# A nanobody against a PqqD family protein, side chain by side chain

The target was an HPr-rel-A system PqqD family protein from Marinobacterium, possibly a single domain of it: MDELRWYLDFSYAEASRRWQDGAVVFHPLSGDTFELNDLADHLLCCLDGQNPQTTESLIGQAAALYVEIEELPRIVGDTLHLLQECQLVRAL

The starting binder was a 116-residue nanobody: QLQLVESGGGLVQAGGSLRLSCTASGSPYSMGWFRQGPGKEREFVAVILGKDGKPYYVDSVKGRFTISRDNAKNTLYLQMNSLKSEDTAVYYCAAALRGSKGFDYWGKGTRVTVSS

Structure prediction before any mutation:
């Protein structure tokens, strides 16, 4: 059974704005605006312009900056599914 | 001040194997390997989160590379099999102490060159 692979179908760099204390993204297809925590912003940056990636790969990339987050593997998974519900990421 | 010293890099033919080692001067909580290829940004390769944690790998090395650590020796390993030219990079050992935001301690790196 193959693992899910996550990807973007838009440019996150072009669709987002970042401030010192937050980030927002304007979804180019739905027109919705979403406020993002730092982890979600980082995950979208990791996926931007890249081939589809597994949750495992994204956990490792998140760990580079967020190793202090307790239960980081579960939190990354939960964040990806929330982003999917907002149509900000897709899965293969 | 945690010090990290990598070893084991070198020149190897495609399809070959290398084992990297990284010895820490203290007792880090989490450890990992990162690499920077020519003209590229540094990328995640593999990490172990916590002293007894599950390893996590970047997709391009799954099934070929194995990360492990020996906590009694404060040493991290990367067994690299079935090497490809794309694996050519400087490989960096990284570590975090308990409570650190991210990986704050880095070795100087060890060069791996995979020739065809």
């Amino acid at each position: 059974m193959d693992e899910l692979r996550w990807y973007l179908d838009f440019s996150y760099a072009e669709a987002s704005r970042r401030w010192q204390d937050g980030a927002v993204v304007f979804h180019p297809l739905s027109g919705d605006t979403f406020e993002l925590n730092d982890l979600a912003d980082h995950l979208l940056c990791c996926l931007d312009g890249q081939n589809p990636q597994t949750t495992e790969s994204l956990i490792g990339q998140a760990a580079a900056l967020y190793v202090e987050i307790e239960e980081l593997p579960r939190i990354v998974g939960d964040t990806l599914h929330l982003l999917q519900e907002c149509q900000l990421v897709r899965a293969l | 001040q945690l010090q990290l010293v990598e070893s084991g890099g070198g020149l190897v033919q495609a399809g070959g194997s290398l084992r990297l080692s990284c010895t820490a001067s203290g007792s880090p909580y989490s450890m990992g390997w990162f690499r920077q290829g020519p003209g590229k940004e540094r990328e995640f390769v593999a990490v172990i989160l916590g002293k007894d944690g599950k390893p996590y790998y970047v997709d391009s090395v799954k099934g070929r590379f194995t990360i492990s650590r020996d906590n009694a020796k404060n040493t991290l390993y990367l067994q690299m099999n079935s090497l490809k030219s794309e694996d050519t990079a400087v490989y960096y050992c990284a570590a975090a102490l308990r409570g650190s935001k991210g990986f704050d301690y880095w070795g100087k790196g060890t060069r791996v060159t995979v020739s065809s």

The site centered on a target helix running from Glu56 to Leu65 and the loop after it. Nonpolar side chains such as Ile59, Ala63, Ala64 and Val67 lay between acidic ones, with Glu56 at one end and Glu68 and Glu70 at the other. Every structure and every shift in binding described here was computed, not measured. Residues are numbered sequentially along each chain, without an antibody numbering scheme.

At the start, the binder's Phe34, Phe44, Leu49, Tyr56 and Phe103 lay against the helix, while its Lys101, in the CDR3 loop, paired backbones with the target's loop. The binder's Asp59 formed a salt bridge with target Arg5, and its Lys62 did the same with target Glu3 and Glu56.

## Tyr56 and the CDR3 loop

For binding to the target, Tyr56→Ile + Gly102→Trp was predicted to be very harmful. In the starting binder, Tyr56 rested against the target's Glu56, Ile59 and Pro73, while Gly102 grazed target Ala64, Leu65 and Val67. The variant could not be placed reliably on the target, so its contacts are unknown. Losing a broad ring and crowding a tight loop are both plausible causes.

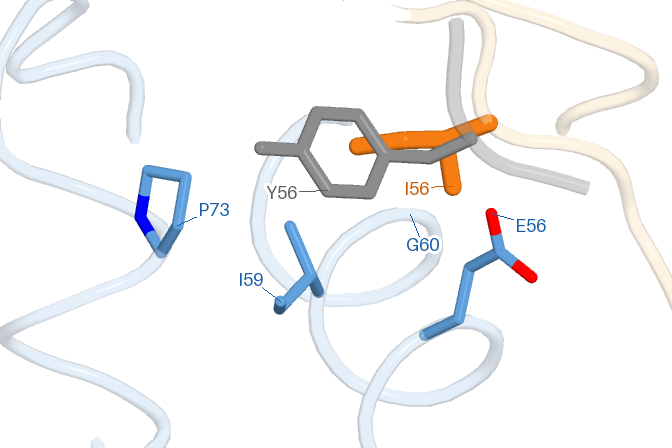
The binder's Tyr56→Ile change, with the old side chain in gray, the new one in orange, and target Glu56, Ile59, Gly60 and Pro73 in blue. Only one of the repeated predictions is pictured each time, with dashes for its possible hydrogen bonds; only those that persist from model to model count as bonds in the text.

When the starting binder underwent Tyr56→Val + Gly102→Tyr, its complex was expected to form far less readily. Again, no dependable binding arrangement emerged. Valine is short and branched, and probably could not span the target surface from Glu56 to Pro73 as tyrosine had, although the change at 102 may have contributed.

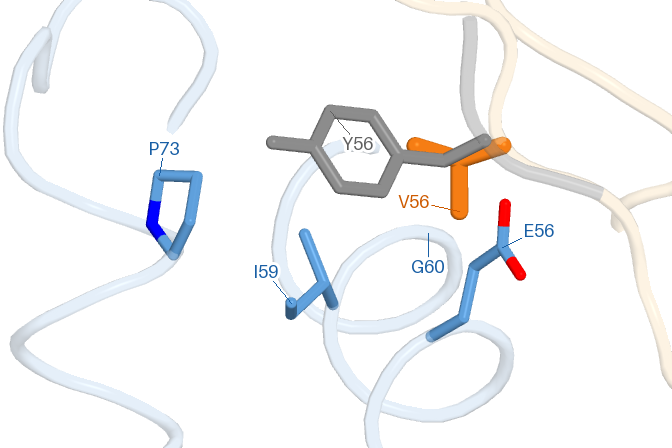
Tyr56→Val beside target Glu56, Ile59, Gly60 and Pro73.

Once Gly99→Asn + Gly102→Val + Phe103→Arg was in the sequence, predicted affinity was much lower. The binder's Phe103 had covered target Ala63 and Ala64, whose methyl groups offer nothing to a charged arginine. Replacing the glycines may also have restricted the shapes CDR3 could adopt. With the variant's position uncertain, neither idea could be checked.

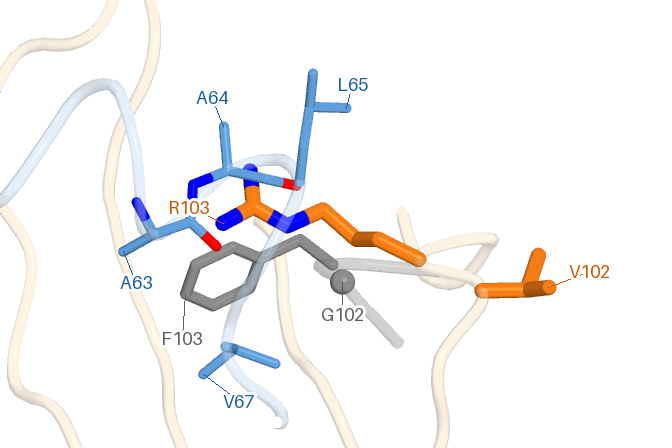
Phe103→Arg and Gly102→Val, overlaid on the earlier design's pose, near target Ala63, Ala64, Leu65 and Val67.

With Leu49→Asn + Tyr56→Val + Ser100→Arg, the binder was expected to bind far less tightly. Its Leu49 had leaned on target Ala63, and its Ser100 had only brushed target Val67 and Glu68. The new complex was too uncertain to interpret, but a polar residue at 49 and a small one at 56 would plausibly leave less nonpolar surface against the helix.

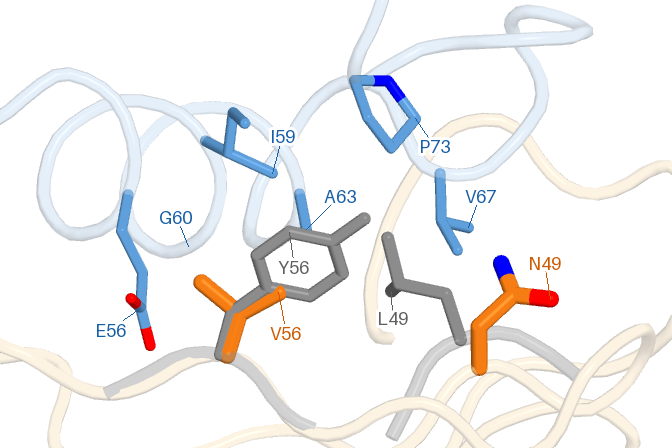
Leu49→Asn and Tyr56→Val, overlaid on the earlier pose, with target Glu56, Ile59, Ala63 and Pro73 among the residues drawn.

The modelled effect of Leu49→Phe + Tyr56→Lys on binding was strongly unfavorable. Lysine could in principle pair with the target's Glu56, but its flexible chain is a poor substitute for a flat ring against target Ile59 and Pro73. The new ring at binder position 49 evidently did not rescue the variant, which found no convincing fit.

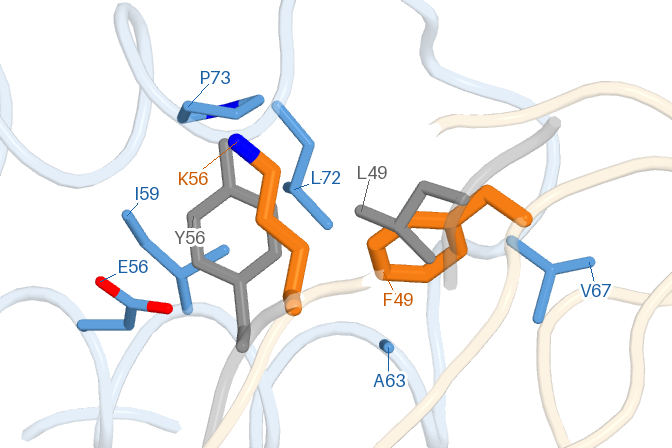
Leu49→Phe and Tyr56→Lys among target Glu56, Ile59, Ala63, Val67, Leu72 and Pro73.

The Tyr56→Met + Ser100→Tyr + Lys101→Tyr substitutions sharply reduced predicted affinity. The binder's Lys101 had lain along target Glu68 and made backbone hydrogen bonds to target Val67 and Glu68. The variant gave up both the ring at 56 and a positive charge beside an acidic loop. Either might matter, and there was no trustworthy structure to separate them.

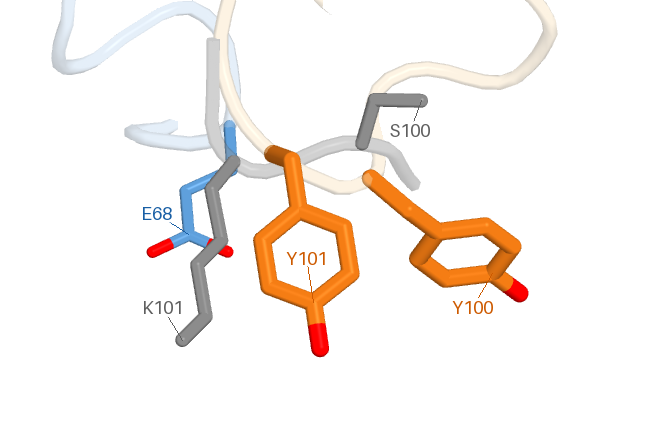
Lys101→Tyr and Ser100→Tyr, overlaid on the earlier pose, beside target Glu68.

## Where the target helix meets its loop

For binding to the target, Val47→Met + Gly102→Tyr + Phe103→Tyr was computed to be about inconsequential. The binder's Met47 reached target Ile59, and its Tyr102 settled against target Tyr66. Its Tyr103 kept the contact with target Ala63 but not Ala64, and its Lys101 lost the backbone bond to target Glu68. Gains and losses may have cancelled. The changes were not kept, but they showed that a large residue could be tolerated at 102.

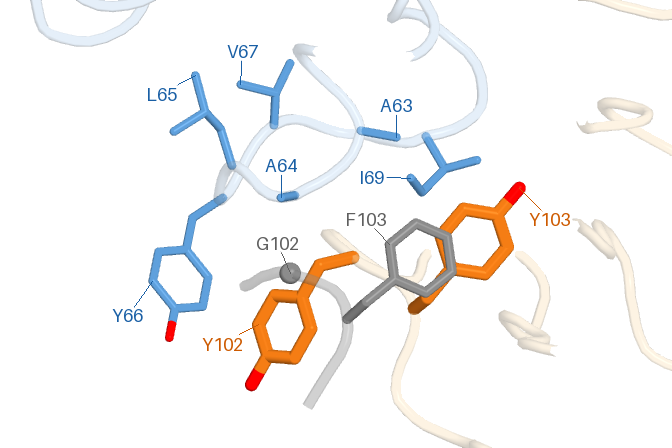
Gly102→Tyr and Phe103→Tyr with target Ala63 through Val67 and Ile69.

When the binder underwent Leu49→Val + Pro55→Thr + Phe103→Trp, its complex was predicted to form less readily. Binder residues Leu49 and Phe103 had both touched target Ala63, so shrinking one and enlarging the other may have spoiled the fit. The binder's Pro55 had no lasting contact, though it might have helped position Tyr56. The variant's own placement was unresolved.

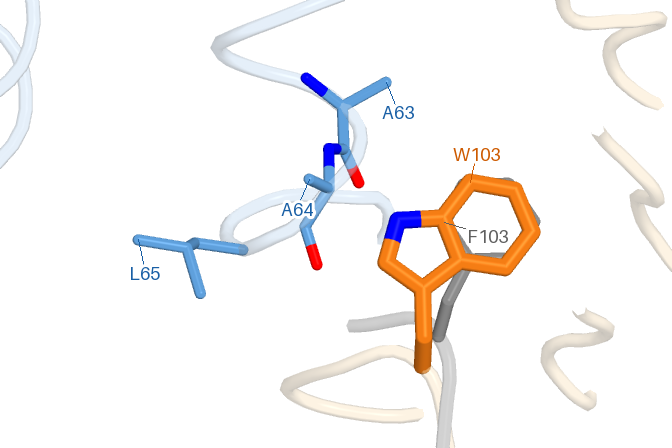
Phe103→Trp, overlaid on the earlier pose, next to target Ala63, Ala64 and Leu65.

Once Lys101→Tyr + Gly102→Arg was in the sequence, computed affinity was lower. The binder's Tyr101 lay against target Val67 and Glu68, keeping the backbone bond to the former but losing it to the latter. Its Arg102 only skimmed target Leu65, Tyr66 and Ile69, and its Leu49 shifted from target Ala63 to Ile69. A charge without a partner beside nonpolar residues may have been costly. The starting sequence remained the best design so far.

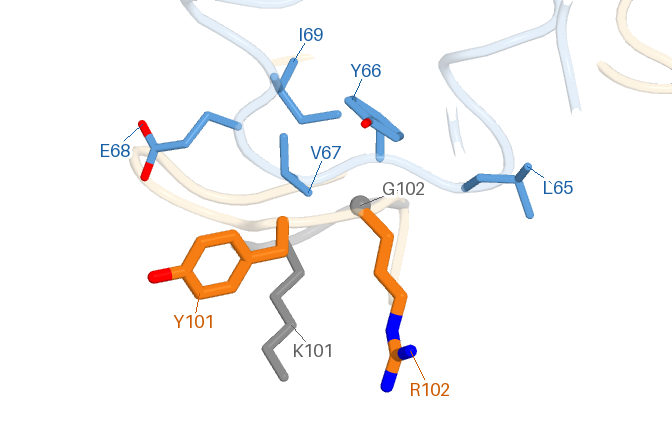
Lys101→Tyr and Gly102→Arg along target Leu65 through Ile69, with the old binder overlaid on the new pose.

## In and around the Glu56 patch

With Pro28→Ala + Tyr29→Lys + Lys54→Arg, the binder was expected to bind more tightly. None of the original residues had held a steady contact, but the binder's new Arg54 formed a salt bridge with target Glu56, and its Lys101 gained a contact with target Tyr66. Arginine's reach and its suitability for pairing with carboxylates may have helped, as may the added positive charge of Lys29 facing an acidic site. All three changes were carried forward in the new best design so far.

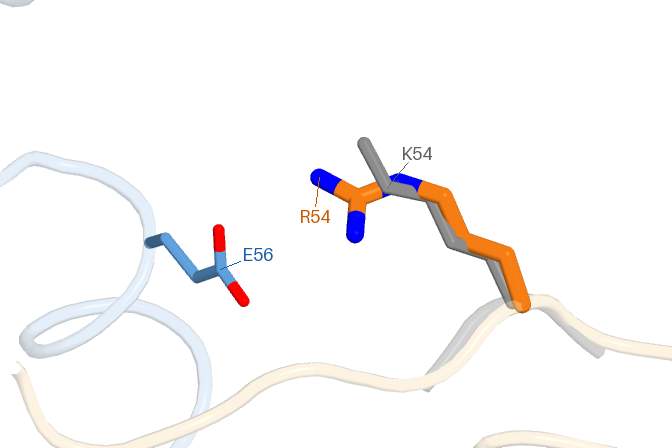
Lys54→Arg beside target Glu56.

On that background, the predicted effect of Tyr56→Leu + Ala96→Val + Gly102→Asn on binding was strongly unfavorable. The binder's Ala96 and Gly102 had made only glancing contact around target Val67, whereas Tyr56 had been well seated. No reliable complex emerged, but the result fits the idea that hydrophobicity alone is not enough at binder position 56.

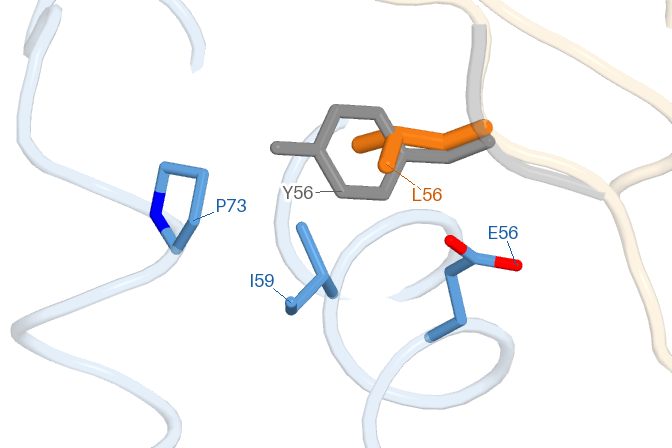
Tyr56→Leu with target Glu56, Ile59 and Pro73.

The Val47→Asp + Pro55→Leu + Tyr56→Phe substitutions greatly reduced modelled affinity. Phenylalanine keeps the ring and drops only the hydroxyl, so it is tempting to call that hydroxyl essential. However, the binder's Val47 had sat close to target Gly60, where an aspartate could be partly buried without a partner. The variant's orientation was uncertain, and the blame cannot be divided.

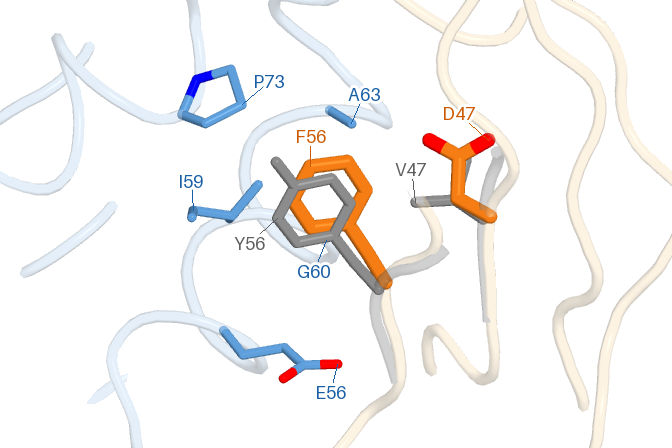
Tyr56→Phe and Val47→Asp, overlaid on the earlier pose, near target Glu56, Ile59, Gly60, Ala63 and Pro73.

For binding to the target, Arg54→Glu + Ala96→Lys + Ser100→Arg was predicted to make little difference. Binder position 54 lost its salt bridge to target Glu56, and its Arg100 hardly met target Glu68, but its Lys96 now pressed on target Val67 and Glu68. Backbone hydrogen bonds from the binder's Lys101 and Phe103 gave way to bonds from its Gly102 to target Leu65 and Glu68. Either these contacts compensated or the salt bridge mattered little. The variant was not kept.

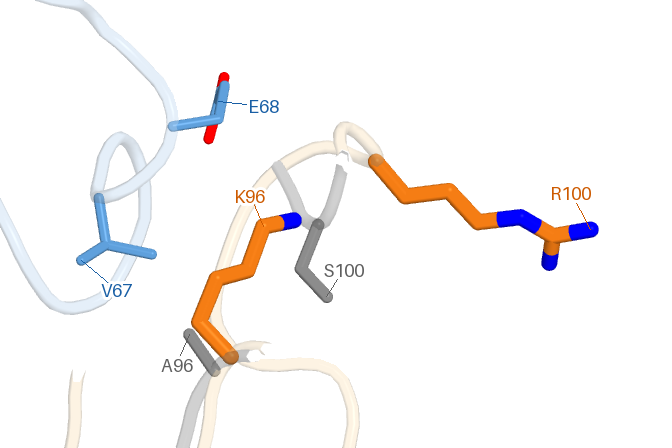
Ala96→Lys and Ser100→Arg beside target Val67 and Glu68.

## The binder's outer loops and CDR3

When the binder underwent Ala28→Pro + Lys51→Arg + Asp104→Asn, its complex was expected to form more readily. None of these positions touched the target consistently, before or after. The binder's Ala96 gained contact with target Val67, while its Lys101 lost its backbone bonds, so the contacts do not explain the gain. Removing a negative charge may have suited the acidic site. This became the best design so far, with the original Pro28 restored.

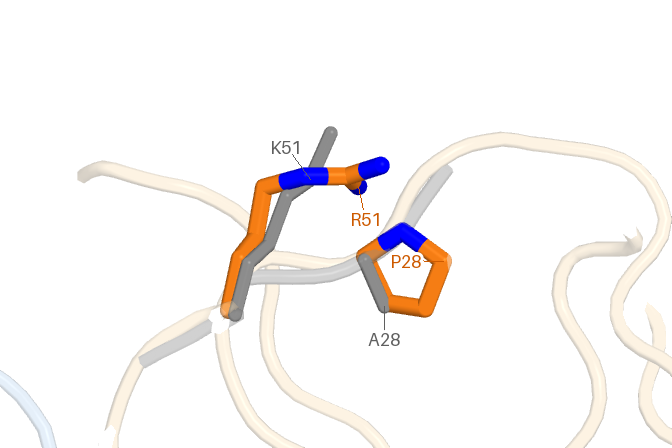
Ala28→Pro and Lys51→Arg, with no target residue near enough to be drawn.

Once Lys29→Arg + Gly102→Glu was in that sequence, predicted affinity was lower. Binder position 29 lost its faint contact with target Glu68, and the binder's Glu102 lay against target Leu65. A carboxylate beside a leucine and near an acidic loop is a plausible liability. The binder's Lys101 regained its backbone bonds to target Val67 and Glu68, so those bonds alone did not ensure a better result.

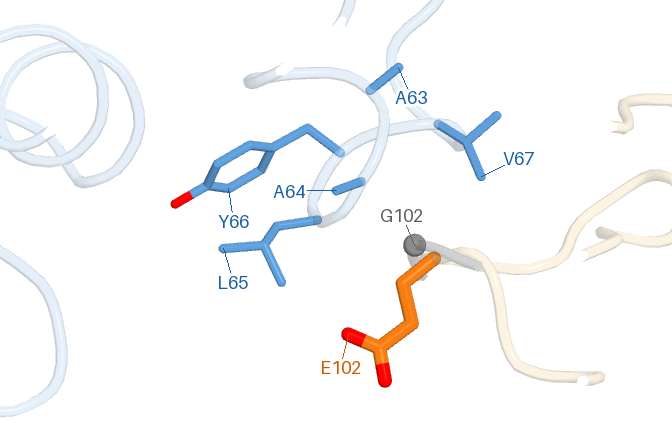
Gly102→Glu alongside target Ala63 through Val67.

With Tyr56→Met + Phe103→Ile, the binder was expected to bind much less tightly. Its Met56 still met target Glu56 and Ile59 but no longer reached Pro73. Its Phe103 had by now been covering target Ala63, Ala64 and Val67, whereas Ile103 touched only Ala63, and its backbone bond moved there from Ala64. Both replacements covered less of the target than the rings had, which probably explains the loss.

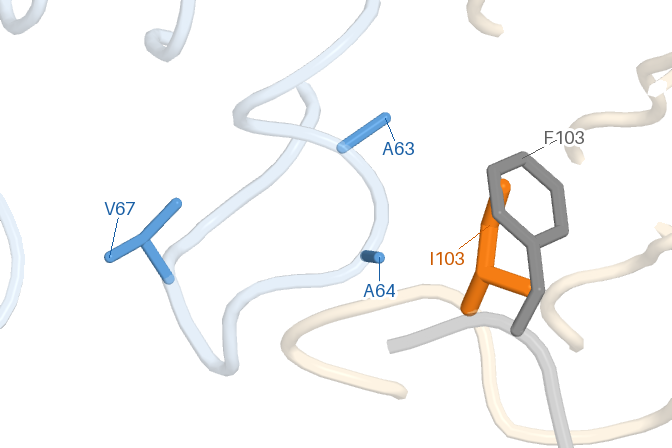
Phe103→Ile with target Ala63, Ala64 and Val67.

The computed effect of Arg51→Ser + Ser100→Gly on binding was favorable. The binder's Ser51 just grazed target Glu70, and its Gly100 did the same at target Glu68. Farther away, its Asp59 gained a backbone hydrogen bond and close contact with target Ser57. The binder meanwhile lost the Arg54 salt bridge, along with the contacts of Leu49 with target Ala63 and of Ala96 with target Val67. The smaller residues may have let it settle differently on the helix. Both changes were kept in the best design so far.

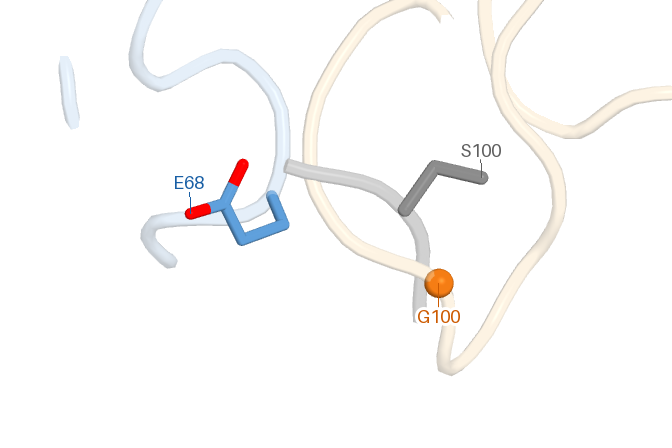
Ser100→Gly near target Glu68.

The Ser51→Lys + Gly100→Ser substitutions reduced predicted affinity. Returning these positions to their starting residues restored the binder's Arg54 salt bridge and its Leu49 contact with target Ala63. Target Ser57 now touched the binder's Phe44 and lost its contacts with Asp59. This near reversal supports small residues at 51 and 100 as a pair, without showing which mattered more.

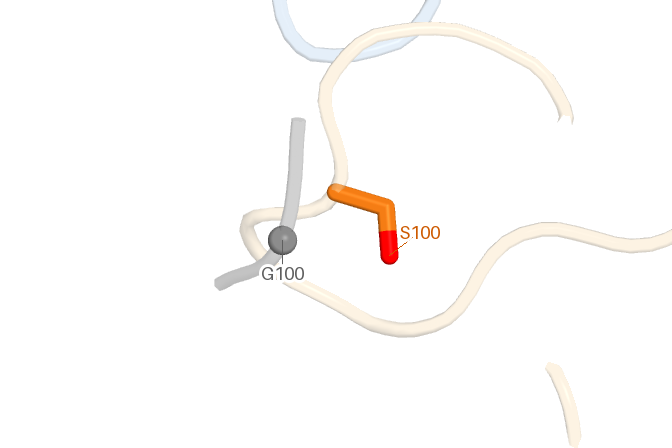
Gly100→Ser, with no target residue within drawing range.

## What this target wants from a binder

The best design overall, predicted to bind far better than the start, carried Tyr29→Lys + Lys51→Ser + Lys54→Arg + Ser100→Gly + Asp104→Asn: QLQLVESGGGLVQAGGSLRLSCTASGSPKSMGWFRQGPGKEREFVAVILGSDGRPYYVDSVKGRFTISRDNAKNTLYLQMNSLKSEDTAVYYCAAALRGGKGFNYWGKGTRVTVSS

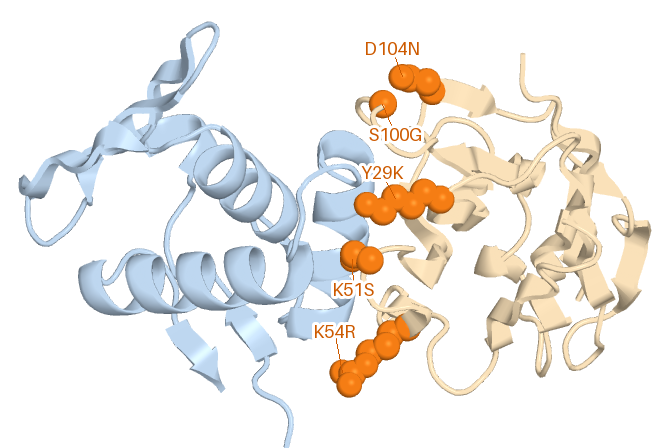
The whole final complex, with the target in pale blue, the binder in pale orange, and the side chains that differ from the start as orange spheres.

The predictions favor aromatic side chains against the target helix. In the confidently modelled final interface, the binder's Tyr56 covered target Glu56, Ile59 and Pro73, and its Phe103 covered target Ala63, Ala64 and Val67. Alongside them, binder Phe34 met target Ala64, binder Phe44 met target Gly60 and Gln61, and binder Leu49 met target Pro73. Every variant lacking Tyr56 fared far worse, although each carried other changes too. At 103, tyrosine was tolerated in one combination, while arginine, tryptophan and isoleucine appeared only in poorer variants.

Around that core, the predictions favor complementary charges. The binder's Asp59 paired with target Arg5 and hydrogen-bonded to target Thr54 and Ser57. Its Lys62 paired with target Glu56 and, in the final model, its Lys29 with target Glu70. The salt bridge from binder Arg54 appeared dispensable.

In the binder's loops, the predictions favor Ser51 together with Gly100, and give no reason to replace Gly102, whose backbone bonded to target Glu68. They argue for keeping Tyr56 and Phe103, avoiding new charges at binder positions 47, 102 and 103 against the helix, and seeking gains at the rim of the interface.